# Substitutions at a Mixed Greasy and Charged Site on uS8m

## The chemical problem

The target was the small ribosomal subunit protein uS8m from the fungus *Pseudogymnoascus*, and the binder was an antibody Fv, a heavy-chain variable domain (HC) paired with a light-chain variable domain (LC). The site poses a problem of mixed chemistry: nonpolar side chains lie close to charged and polar ones, so a binder must bury grease in some places and satisfy hydrogen bonds in others. Every structure and every outcome described here was computed, and none was measured in the laboratory.

Target sequence: MSLVNLANVCSHLQNASRARLGLTSVPASNMILSLSLSLQQSGFLRSVTRGGGQPPPVDALSTYVPEPVTQENVASRRLWLGLKYWNNAPVLSQMAMVSKPTKRIYVDATVIAKLVRGRDAGTVRGLRKPGECIFVSTDRGILEARECVERKIGGMLLCRVL

Starting binder sequence: VH: QVQLVQSGAEVKKPGSSVKVSCKASGGADGFLVVSWVRQAPGQGLEWMGGINSDSGRANYAQKFQGRVTITADESSAYMELSSLRSEDTAVYYCATSNALTIGLGFAYWGQGTLVTVSS VL: DIQMTQSPSTLSASVGDRVTITCRASQNISSYLAWYQQKPGKAPNLLIYKASNLYTGVPSRFSGSGSGTEFTLTISSLQPDDLATYYCQQTFTGWTFGQGTKVEVK

Co-folded model of the target and the binder:
Amino acid sequence: MSLVNLANVCSHLQNASRARLGLTSVPASNMILSLSLSLQQSGFLRSVTRGGGQPPPVDALSTYVPEPVTQENVASRRLWLGLKYWNNAPVLSQMAMVSKPTKRIYVDATVIAKLVRGRDAGTVRGLRKPGECIFVSTDRGILEARECVERKIGGMLLCRVL
Amino acid sequence: QVQLVQSGAEVKKPGSSVKVSCKASGGADGFLVVSWVRQAPGQGLEWMGGINSDSGRANYAQKFQGRVTITADESSAYMELSSLRSEDTAVYYCATSNALTIGLGFAYWGQGTLVTVSS
Amino acid sequence: DIQMTQSPSTLSASVGDRVTITCRASQNISSYLAWYQQKPGKAPNLLIYKASNLYTGVPSRFSGSGSGTEFTLTISSLQPDDLATYYCQQTFTGWTFGQGTKVEVK
């Protein structure tokens, strides 16, 4: 999986949130789906739904109960992501890559613990604001930094989300 | 739907090596993590190691560290076990998850590859 | 490393019985536990992930519960198709399987 595709997703979601969209789509892949589910679990997304090139029907949205991606729907081409707003401001306001295709940043859980506490580690700045997250690509999938610390799992730093 | 197809059964002598392949098919967007699990006859399941296909980094169970090498290319993963002994006789499975189960369990399994080590 | 211990090792039950299998972790693994079913000559099938989530296509008579160090798999009414060996697996810091529980017909 190319980090270029993930960088495009970061830019797209940040732009969609700033444009106040309720629903937007990104390409479906296992990595992007895993990141999207992690974003939803961390409270940044309202919903994650597989679909085609067109958005889910409006009447289905009102009755839709979000369900995880399943084996039956893995062939879908797009992920439709529900964006969240609170007090007329986007919940997902910033989303930026930490690793780049030309410089991948791998850390162990000890380094991640420093970042979670707000300490810098090399060129990576620690978490600064309440609700700010770093997502990490691990051998267990994409995990939020605090989960990495709890489970003592390191990996490649993917993106920061606020 | 992901399908994992493994290479065929092998008979090996003690001290040699074996390399088992695992090919994904059925329209998967690639594997994020592919694991290898073995099962000796009449015994339980034993995780050997895995590889993250995005990073190319492999991770191994301590028991197999130094004897196992796990690699991957765009569509396949490979497990090589060296210095074979009779107790390495087992069925070797590749396994992976989907996005729902990643980090939580193995939703997809290959058919298994019997490796017999006998003198 | 985290050790996973299942009990019983073998269980005899009749069709229709409620079957309970337990799995104990050597340390707190939160809810990071999976259950698998394996029939002879076949690869394992995922039944349950993260302690209590039923995987797609698995019959509703299967359920999982527990957190921390003790976990259970329950089959509410045993069917002939459920005669198999069952494995728990910690997914917290590694991929350690329990030793298995064979369910046999009485």
């Amino acid at each position: 999986m190319s980090l270029v595709n993930l960088a495009n997703v970061c830019s797209h979601l940040q732009n969609a949130s700033r444009a106040r969209l309720g629903l937007t789509s990104v390409p479906a892949s296992n990595m992007i789906l895993s990141l999207s589910l992690s974003l939803q679990q961390s409270g940044f997304l309202r919903s994650v739904t597989r679909g085609g090139g067109q958005p889910p029907p409006v009447d289905a949205l009102s009755t839709y109960v979000p369900e995880p991606v399943t084996q039956e729907n893995v062939a879908s081409r797009r992920l439709w992501l529900g964006l969240k707003y609170w007090n007329n401001a986007p919940v997902l306001s910033q989303m930026a890559m930490v690793s780049k295709p030309t410089k991948r940043i791998y850390v162990d859980a000890t380094v991640i613990a420093k970042l979670v506490r707000g300490r810098d580690a090399g060129t990576v700045r620690g978490l600064r604001k309440p609700g700010e997250c770093i997502f990490v690509s691990t051998d267990r999938g994409i995990l939020e930094a605090r989960e990495c610390v709890e489970r003592k799992i390191g990996g490649m730093l993917l993106c920061r989300v606020l | 739907q992901v399908q994992l197809v493994q290479s065929g059964a092998e008979v090996k002598k003690p001290g040699s090596s074996v390399k088992v392949s695992c090919k994904a098919s059925g329209g998967a967007d690639g594997f994020l993590v592919v694991s290898w699990v073995r099962q000796a006859p009449g015994q339980g399941l034993e995780w050997m190691g895995g590889i993250n296909s995005d990073s190319g980094r492999a991770n191994y169970a301590q028991k197999f560290q130094g004897r196992v090498t796990i690699t991957a290319d765009e569509s396949s993963a490979y497990m090589e076990l060296s210095s074979l002994r009779s107790e390495d006789t087992a069925v070797y499975y590749c396994a992976t998850s989907n996005a729902l189960t990643i980090g939580l369990g193995f939703a997809y399994w290959g058919q298994g590859t019997l490796v017999t080590v006998s003198s | 490393d985290i050790q996973m211990t299942q009990s019983p090792s073998t269980l005899s039950a009749s069709v229709g019985d409620r079957v309970t299998i337990t799995c104990r972790a050597s340390q707190n693994i939160s809810s990071y536990l999976a259950w698998y079913q394996q029939k002879p000559g076949k690869a394992p099938n995922l039944l349950i992930y993260k302690a209590s989530n039923l995987y797609t296509g698995v019959p509703s008579r299967f359920s999982g519960s527990g957190s921390g160090t003790e976990f259970t798999l329950t089959i509410s009414s045993l069917q002939p198709d459920d005669l198999a060996t069952y494995y728990c697996q910690q997914t917290f810091t590694g991929w350690t399987f329990g030793q298995g529980t064979k369910v046999e017909v009485k």

Residues are numbered sequentially along each chain, not by an antibody scheme. On the target, L3, L6, M31, M156 and L158 offer nonpolar surface, as do L33, L37 and P66. D139, R140, E147, E150 and R151 bring charge, while N30, S137 and T138 are polar. In the starting model, the HC loops covered most of this surface, and the LC lay mainly against R140, E147, E150 and R151. Each trial below was compared with the parent sequence, meaning the best design up to that point.

## Trial 1: HC G103S

The substitution was G103S, in CDR-H3 of the HC. Predicted affinity fell plainly, and the parent sequence was kept. The backbone of HC G103 had formed hydrogen bonds with the backbone of the target's R140 and with R151. With S103, the model gave no reliable placement for the residue. Glycine has no side chain, so even serine's small one may have been too much here.

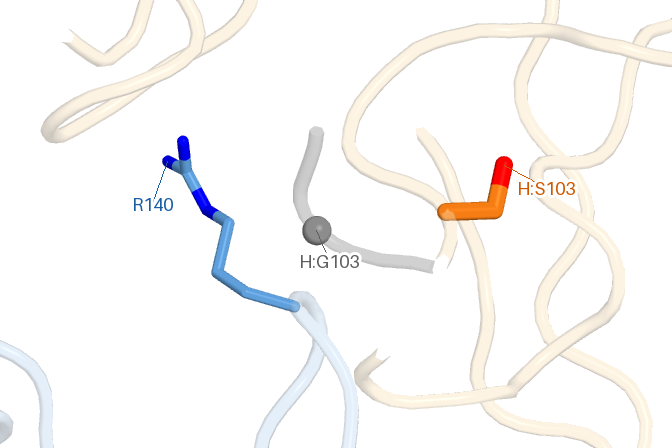
Close-up of HC G103S near the target's R140, with the variant laid onto the earlier pose; the old side chain is gray, the new one orange and the target blue. Dashes in these pictures mark polar contacts in a single prediction; the text goes by what most predictions agree on, which may be fewer bonds.

## Trial 2: HC N52Y with LC F92W

Two substitutions were made together, N52Y in CDR-H2 of the HC and F92W in CDR-L3 of the LC. The predicted effect was strongly negative, and neither was carried forward. The side chain of HC N52 had hydrogen-bonded to the backbone of the target's T138. LC F92 had packed against E150 and R151, with a backbone hydrogen bond to R151. Neither new residue could be placed dependably. Both were larger than those they replaced, which may have mattered, but the pair does not show which one did the harm.

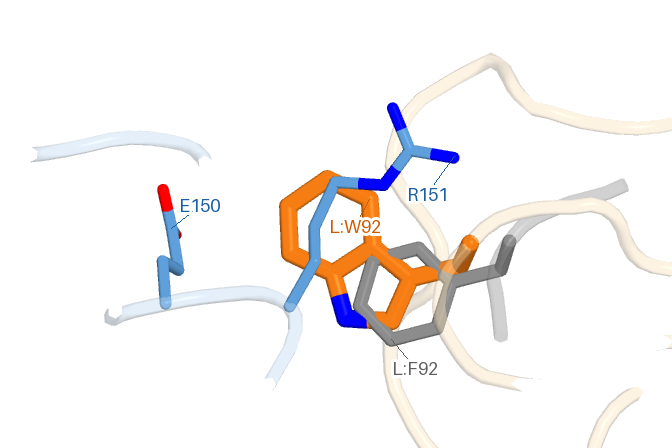
Close-up of LC F92W beside the target's E150 and R151.

## Trial 3: HC S55M

The substitution was S55M, in CDR-H2 of the HC. It was predicted to improve binding plainly, and M55 entered the parent sequence. S55 had made only glancing contact with the target's R104 and Y106. M55 packed against Y106, S137, T138 and M156, and the neighboring HC N52 gained a hydrogen bond to S137. The likely reason is size and polarity: methionine is longer and less polar than serine, and could cover surface that serine left open.

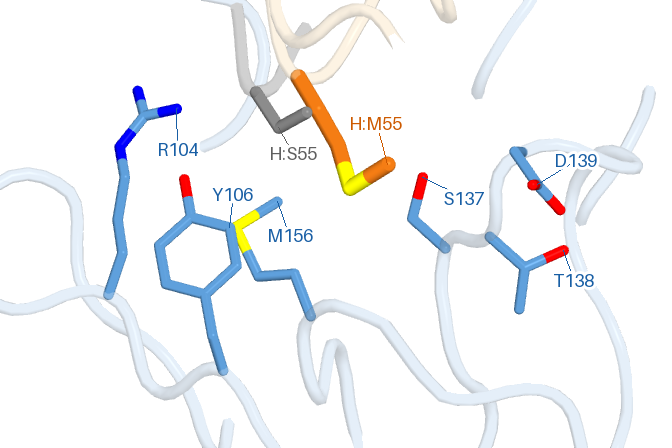
Close-up of HC S55M with the target's R104, Y106, S137, T138, D139 and M156.

## Trial 4: HC V33I with HC D54L

Both substitutions were in the HC, V33I in CDR-H1 and D54L in CDR-H2. Together they raised predicted affinity plainly, and both were carried forward. I33 kept the packing of V33 against the target's D139. D54 had packed on M31, whereas L54 packed on both M31 and M156, and its backbone hydrogen-bonded to R104. Elsewhere, the backbone of LC T93 gained a hydrogen bond to R140, while HC L100 lost its packing on P66. Replacing a charged side chain with a nonpolar one plausibly suited the two methionines, though the gain cannot be divided between the substitutions.

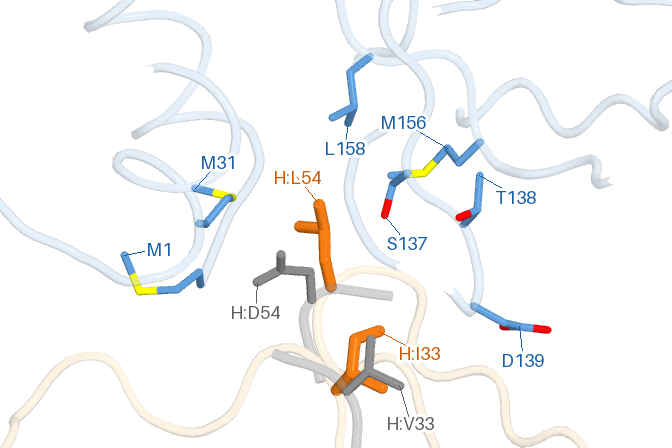
Close-up of HC V33I and HC D54L with target residues including M31, D139, M156 and L158.

## Trial 5: HC I33L with HC L54R

The same two HC positions were changed again, to I33L and L54R. Predicted affinity fell sharply, and the parent sequence kept I33 and L54. In that parent, I33 packed on the target's D139 and L54 on M31 and M156. The model placed neither replacement with confidence. Arginine would bring a positive charge to the nonpolar surface that L54 had covered, a probable cost, but the share due to I33L is unknown.

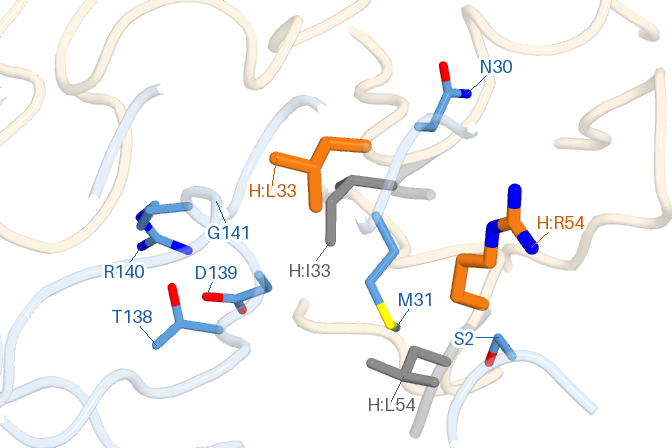
Close-up of HC I33L and HC L54R with target residues including N30, M31, D139 and R140.

## Trial 6: HC N52Y

N52Y, in CDR-H2 of the HC, was now tested alone. The predicted effect was strongly negative, so N52 stayed. Its side chain had hydrogen-bonded to the target's S137 and to the backbone of T138. Y52 packed broadly, on S137, T138, D139 and G141, but both hydrogen bonds were gone. So were the backbone hydrogen bonds from HC G30 to the target's N30 and from HC L54 to R104, and the packing of HC I33 on D139. The bulk of tyrosine probably disturbed its neighbors, and more packing at this one residue did not compensate.

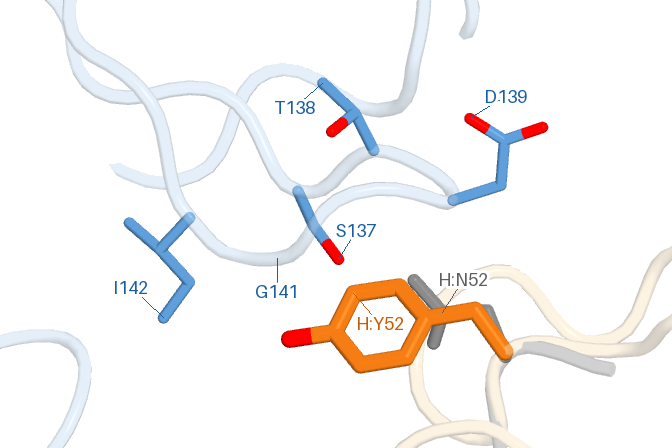
Close-up of HC N52Y with the target's S137, T138, D139, G141 and I142.

## Trial 7: HC N52G with LC G94S

N52G in CDR-H2 of the HC was paired with G94S in CDR-L3 of the LC. The combination was predicted to impair binding severely, and neither substitution was retained. G52 only brushed the target's T138 and D139, and the hydrogen bonds made by asparagine disappeared, as expected for a residue with no side chain. LC S94 touched R140 as lightly as G94 had. HC M55 also lost its packing on Y106, G155 and M156, gaining only D139, while the backbone of HC G56 picked up a hydrogen bond to Y106. The contacts point toward N52G, but the pair does not prove it.

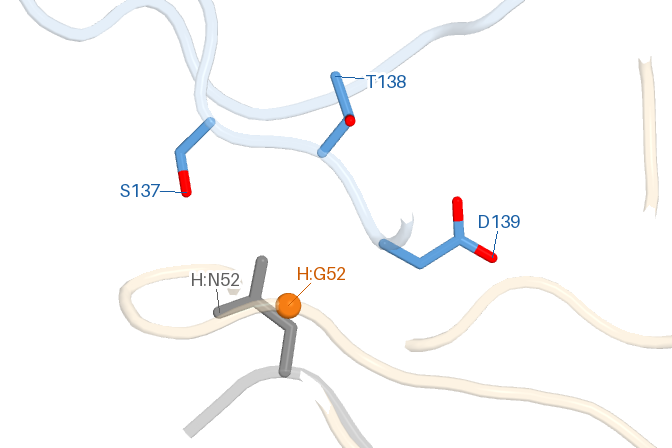
Close-up of HC N52G with the target's S137, T138 and D139.

## Trial 8: HC N52L with HC N59R

This trial joined two CDR-H2 substitutions in the HC, N52L and N59R. Predicted affinity dropped by a large margin, and the parent sequence was unchanged. N52 supplied the hydrogen bonds to the target's S137 and T138, and N59 packed on D139. Neither replacement had a dependable modelled position. Leucine's side chain cannot form hydrogen bonds, which offers a reason for part of the loss; the contribution of N59R could not be separated.

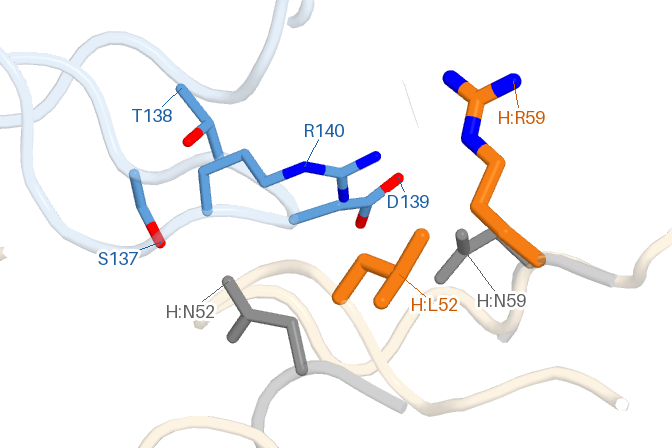
Close-up of HC N52L and HC N59R with the target's S137, T138, D139 and R140, the variant laid onto the earlier pose.

## Trial 9: HC D29M with HC N59K

D29M in CDR-H1 and N59K in CDR-H2, both in the HC, were made together. The predicted effect was again strongly negative, and both were set aside. D29 had packed on the target's S29 and N30, and N59 on D139. No trustworthy placement emerged for M29 or K59. Methionine gives up aspartate's polarity next to polar residues, a possible cost. Lysine's charge is opposite to that of D139, yet any attraction did not rescue the pair.

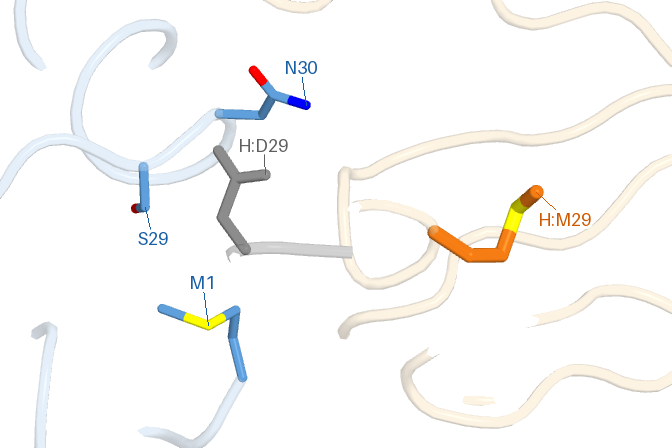
Close-up of HC D29M with the target's M1, S29 and N30, the variant laid onto the earlier pose.

## Trial 10: HC G30D with HC L54I

The HC substitutions were G30D in CDR-H1 and L54I in CDR-H2. Predicted affinity fell plainly, and G30 and L54 remained. The backbone of G30 had hydrogen-bonded to the target's N30; D30 instead used its side chain to hydrogen-bond to the backbone of N30, and also packed on it. I54 kept M31 and gained S137, but lost M156 and the backbone hydrogen bond to R104. Leucine and isoleucine match in size and polarity, so side-chain shape may matter at position 54, although G30D could equally have caused the decline.

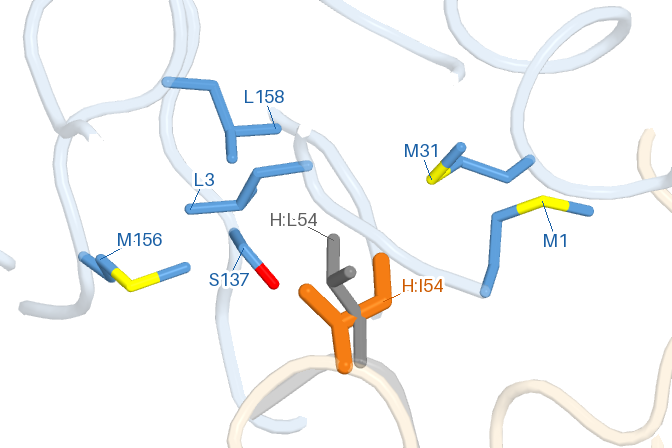
Close-up of HC L54I with target residues including L3, M31, S137, M156 and L158.

## Trial 11: HC L32V

The substitution was L32V, in CDR-H1 of the HC. It was predicted to impair binding plainly, and L32 was kept. L32 had packed on the target's M31, while V32 packed on both N30 and M31. HC L54 gained packing on L3, and HC D29 lost its packing on N30. These contacts do not clearly explain the decline, though valine is smaller and offers less nonpolar surface.

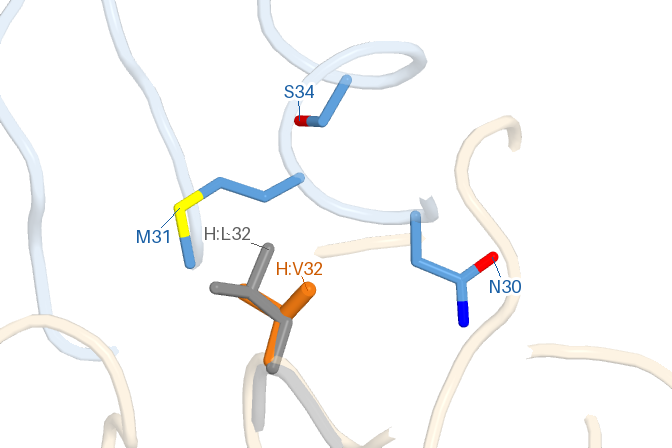
Close-up of HC L32V with the target's N30, M31 and S34.

## Trial 12: HC I33F with LC F92L

I33F in CDR-H1 of the HC was combined with F92L in CDR-L3 of the LC. Predicted affinity fell sharply, and neither was adopted. F33 packed on the target's G141 instead of D139, and the backbone hydrogen bond from HC G30 to N30 was lost. LC L92 kept its packing and backbone hydrogen bond to R151 but no longer packed on E150. The larger ring at position 33 and the missing one at position 92 may each have contributed; the trial cannot apportion the loss.

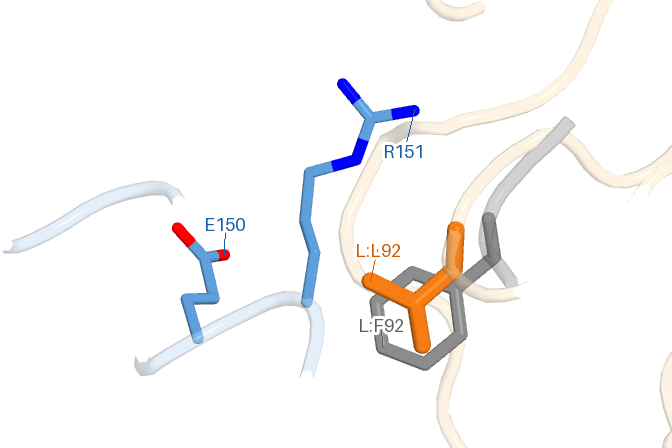
Close-up of LC F92L with the target's E150 and R151.

## Trial 13: HC L100I

The substitution was L100I, in CDR-H3 of the HC. Predicted affinity was essentially unchanged, and the parent sequence kept L100. Both residues made only marginal contact with the target's L37. Exchanging one nonpolar side chain for another of equal size, at a position with so little contact, would be expected to matter little.

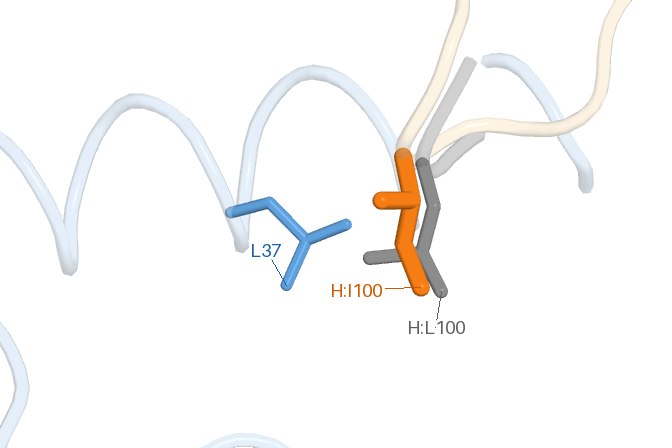
Close-up of HC L100I with the target's L37.

## Trial 14: HC I102L with HC L104M

Two CDR-H3 substitutions in the HC, I102L and L104M, were made together. The predicted effect was plainly positive, and both joined the parent sequence. I102 had packed on the target's G141; L102 packed on L37, Q41 and P66. Position 104 had no steady target contact before or after. The modelled pose shifted, giving HC D29 hydrogen bonds to N30 from both backbone and side chain, and HC F31 new packing on N30. HC A99 lost its packing on L33, and HC G103 its backbone hydrogen bond to R151. Nonpolar contact with L37 and P66 probably helped, but a contribution from M104 cannot be excluded.

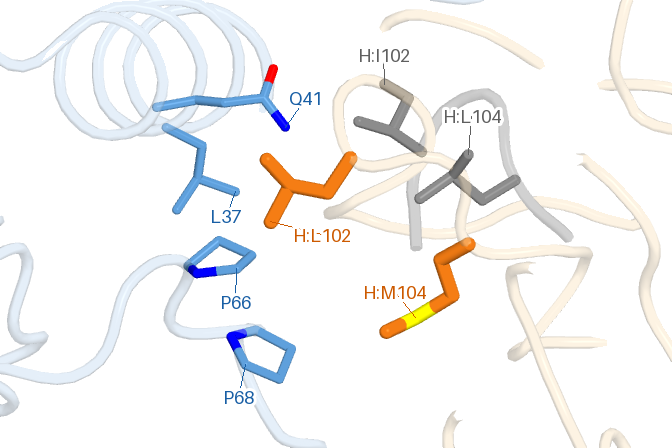
Close-up of HC I102L and HC L104M with the target's L37, Q41, P66 and P68, the old binder laid onto the new pose.

## Trial 15: HC I33E with HC L100Y

The HC substitutions were I33E in CDR-H1 and L100Y in CDR-H3. Together they were predicted to impair binding severely, and the parent sequence stood. I33 had packed on the target's D139, while L100 only grazed R140. Neither new side chain was placed reliably. Glutamate and D139 carry like charges, so repulsion is a reasonable suspicion, but the effect of L100Y was not isolated.

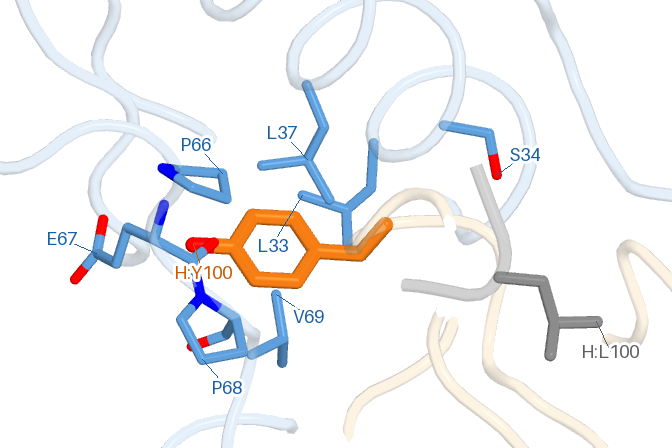
Close-up of HC L100Y with target residues including L33, L37, P66 and V69, the variant laid onto the earlier pose.

## Trial 16: HC M55K with LC W95D

M55K in CDR-H2 of the HC accompanied W95D in CDR-L3 of the LC. Predicted affinity fell sharply, and M55 and W95 were retained. M55 had packed on the target's Y106, S137, T138, G155 and M156; K55 packed only on Y106, with a backbone hydrogen bond to it. LC W95 had packed on R140, and D95 formed a salt bridge with it instead. The pose shifted, costing the HC its backbone hydrogen bonds from D29 and G30 to N30 and the packing of F31 there. New contacts included a hydrogen bond from the D29 side chain to the backbone of M31, and packing of A99 on L33 and L102 on G141. Lysine's charge probably suited M156 poorly, and the new salt bridge did not offset the combined loss.

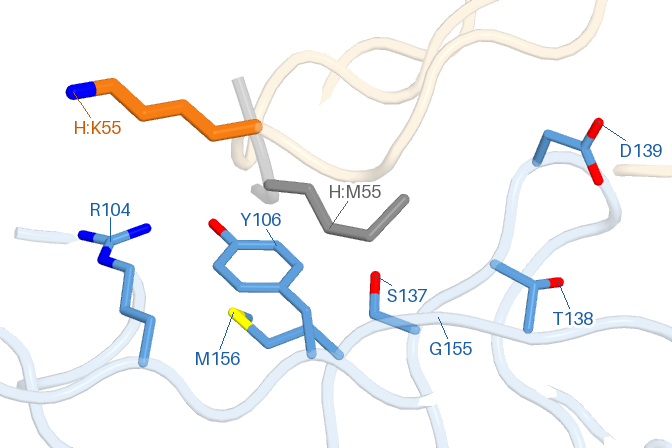
Close-up of HC M55K with target residues including R104, Y106, S137, T138 and M156.

## Trial 17: HC T101W

The substitution was T101W, in CDR-H3 of the HC. The predicted effect was strongly negative, and T101 was kept. T101 had packed on the target's L37, and its side chain had hydrogen-bonded to the backbone of I142. W101 packed on V65 instead, and the pose shifted. HC V2 gained packing on P68, but HC D29 and G30 lost hydrogen bonds to N30. Tryptophan is far larger than threonine, and its bulk probably forced the rearrangement.

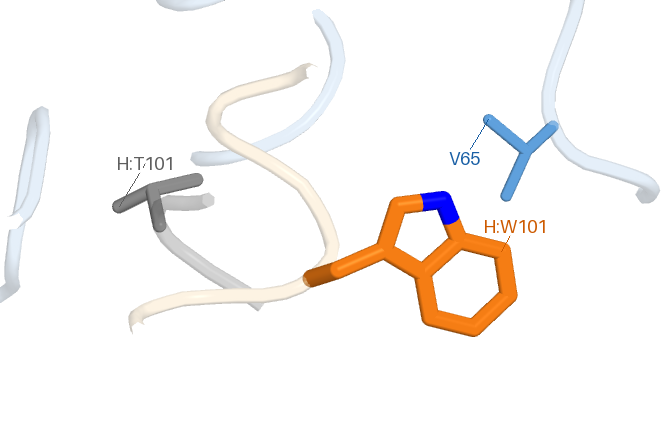
Close-up of HC T101W with the target's V65, the old binder laid onto the new pose.

## The resulting design

The best design was the parent sequence established in trial 14. It carried V33I, D54L, S55M, I102L and L104M, all in the HC, and its predicted affinity was far above that of the starting sequence. The LC was unchanged.

Final binder sequence: VH: QVQLVQSGAEVKKPGSSVKVSCKASGGADGFLIVSWVRQAPGQGLEWMGGINSLMGRANYAQKFQGRVTITADESSAYMELSSLRSEDTAVYYCATSNALTLGMGFAYWGQGTLVTVSS VL: DIQMTQSPSTLSASVGDRVTITCRASQNISSYLAWYQQKPGKAPNLLIYKASNLYTGVPSRFSGSGSGTEFTLTISSLQPDDLATYYCQQTFTGWTFGQGTKVEVK

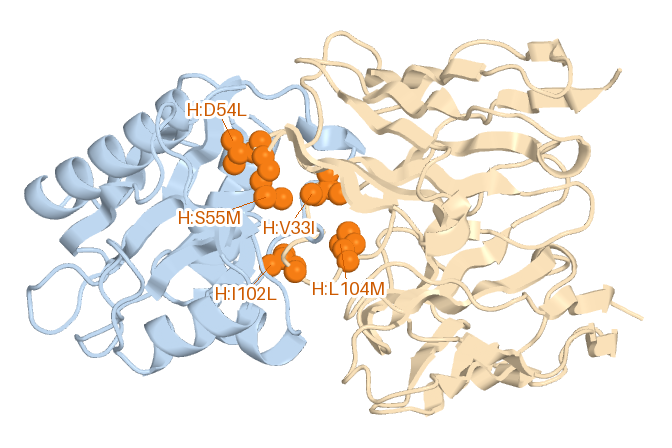
The whole final complex, with the target pale blue, the binder pale orange and the side chains that differ from the start shown as orange spheres.

## What this target wants from a binder

The predictions favored nonpolar side chains at the center of CDR-H2. At HC 55, methionine alone improved on serine by covering Y106, S137, T138 and M156, and lysine appeared only in a pair that did badly. At HC 54, leucine suited M31 and M156 in the model. Isoleucine and arginine there accompanied losses, but always beside another substitution.

HC N52 called for a small polar side chain that hydrogen-bonds to S137 and the backbone of T138. Tyrosine was strongly unfavorable by itself, and glycine and leucine each belonged to a failing pair. HC N59, near D139, gave no support for arginine or lysine, though neither was tested alone.

In CDR-H1, isoleucine at HC 33 was part of a gain, while leucine, phenylalanine and glutamate all came in pairs with large losses. Leucine was preferred to valine at HC 32. HC D29 and G30 were best left alone on present evidence, since both contact the target's N30 and their replacements came only in losing pairs.

In CDR-H3, the predictions favored glycine at HC 103 and threonine at HC 101, and warned against bulk at the latter. Leucine at HC 102 reached L37 and P66, with its benefit still tied to M104. HC 100 tolerated isoleucine, and tyrosine there remains unresolved.

On the LC, the aromatic residues F92 and W95 packed against E150, R151 and R140. Keeping them is the cautious choice, because every replacement was tested alongside an HC substitution. Overall, the models favored nonpolar contact over the methionines and leucines, compact polar contact at S137 and T138, and restraint about adding bulk or charge where the fit is already close.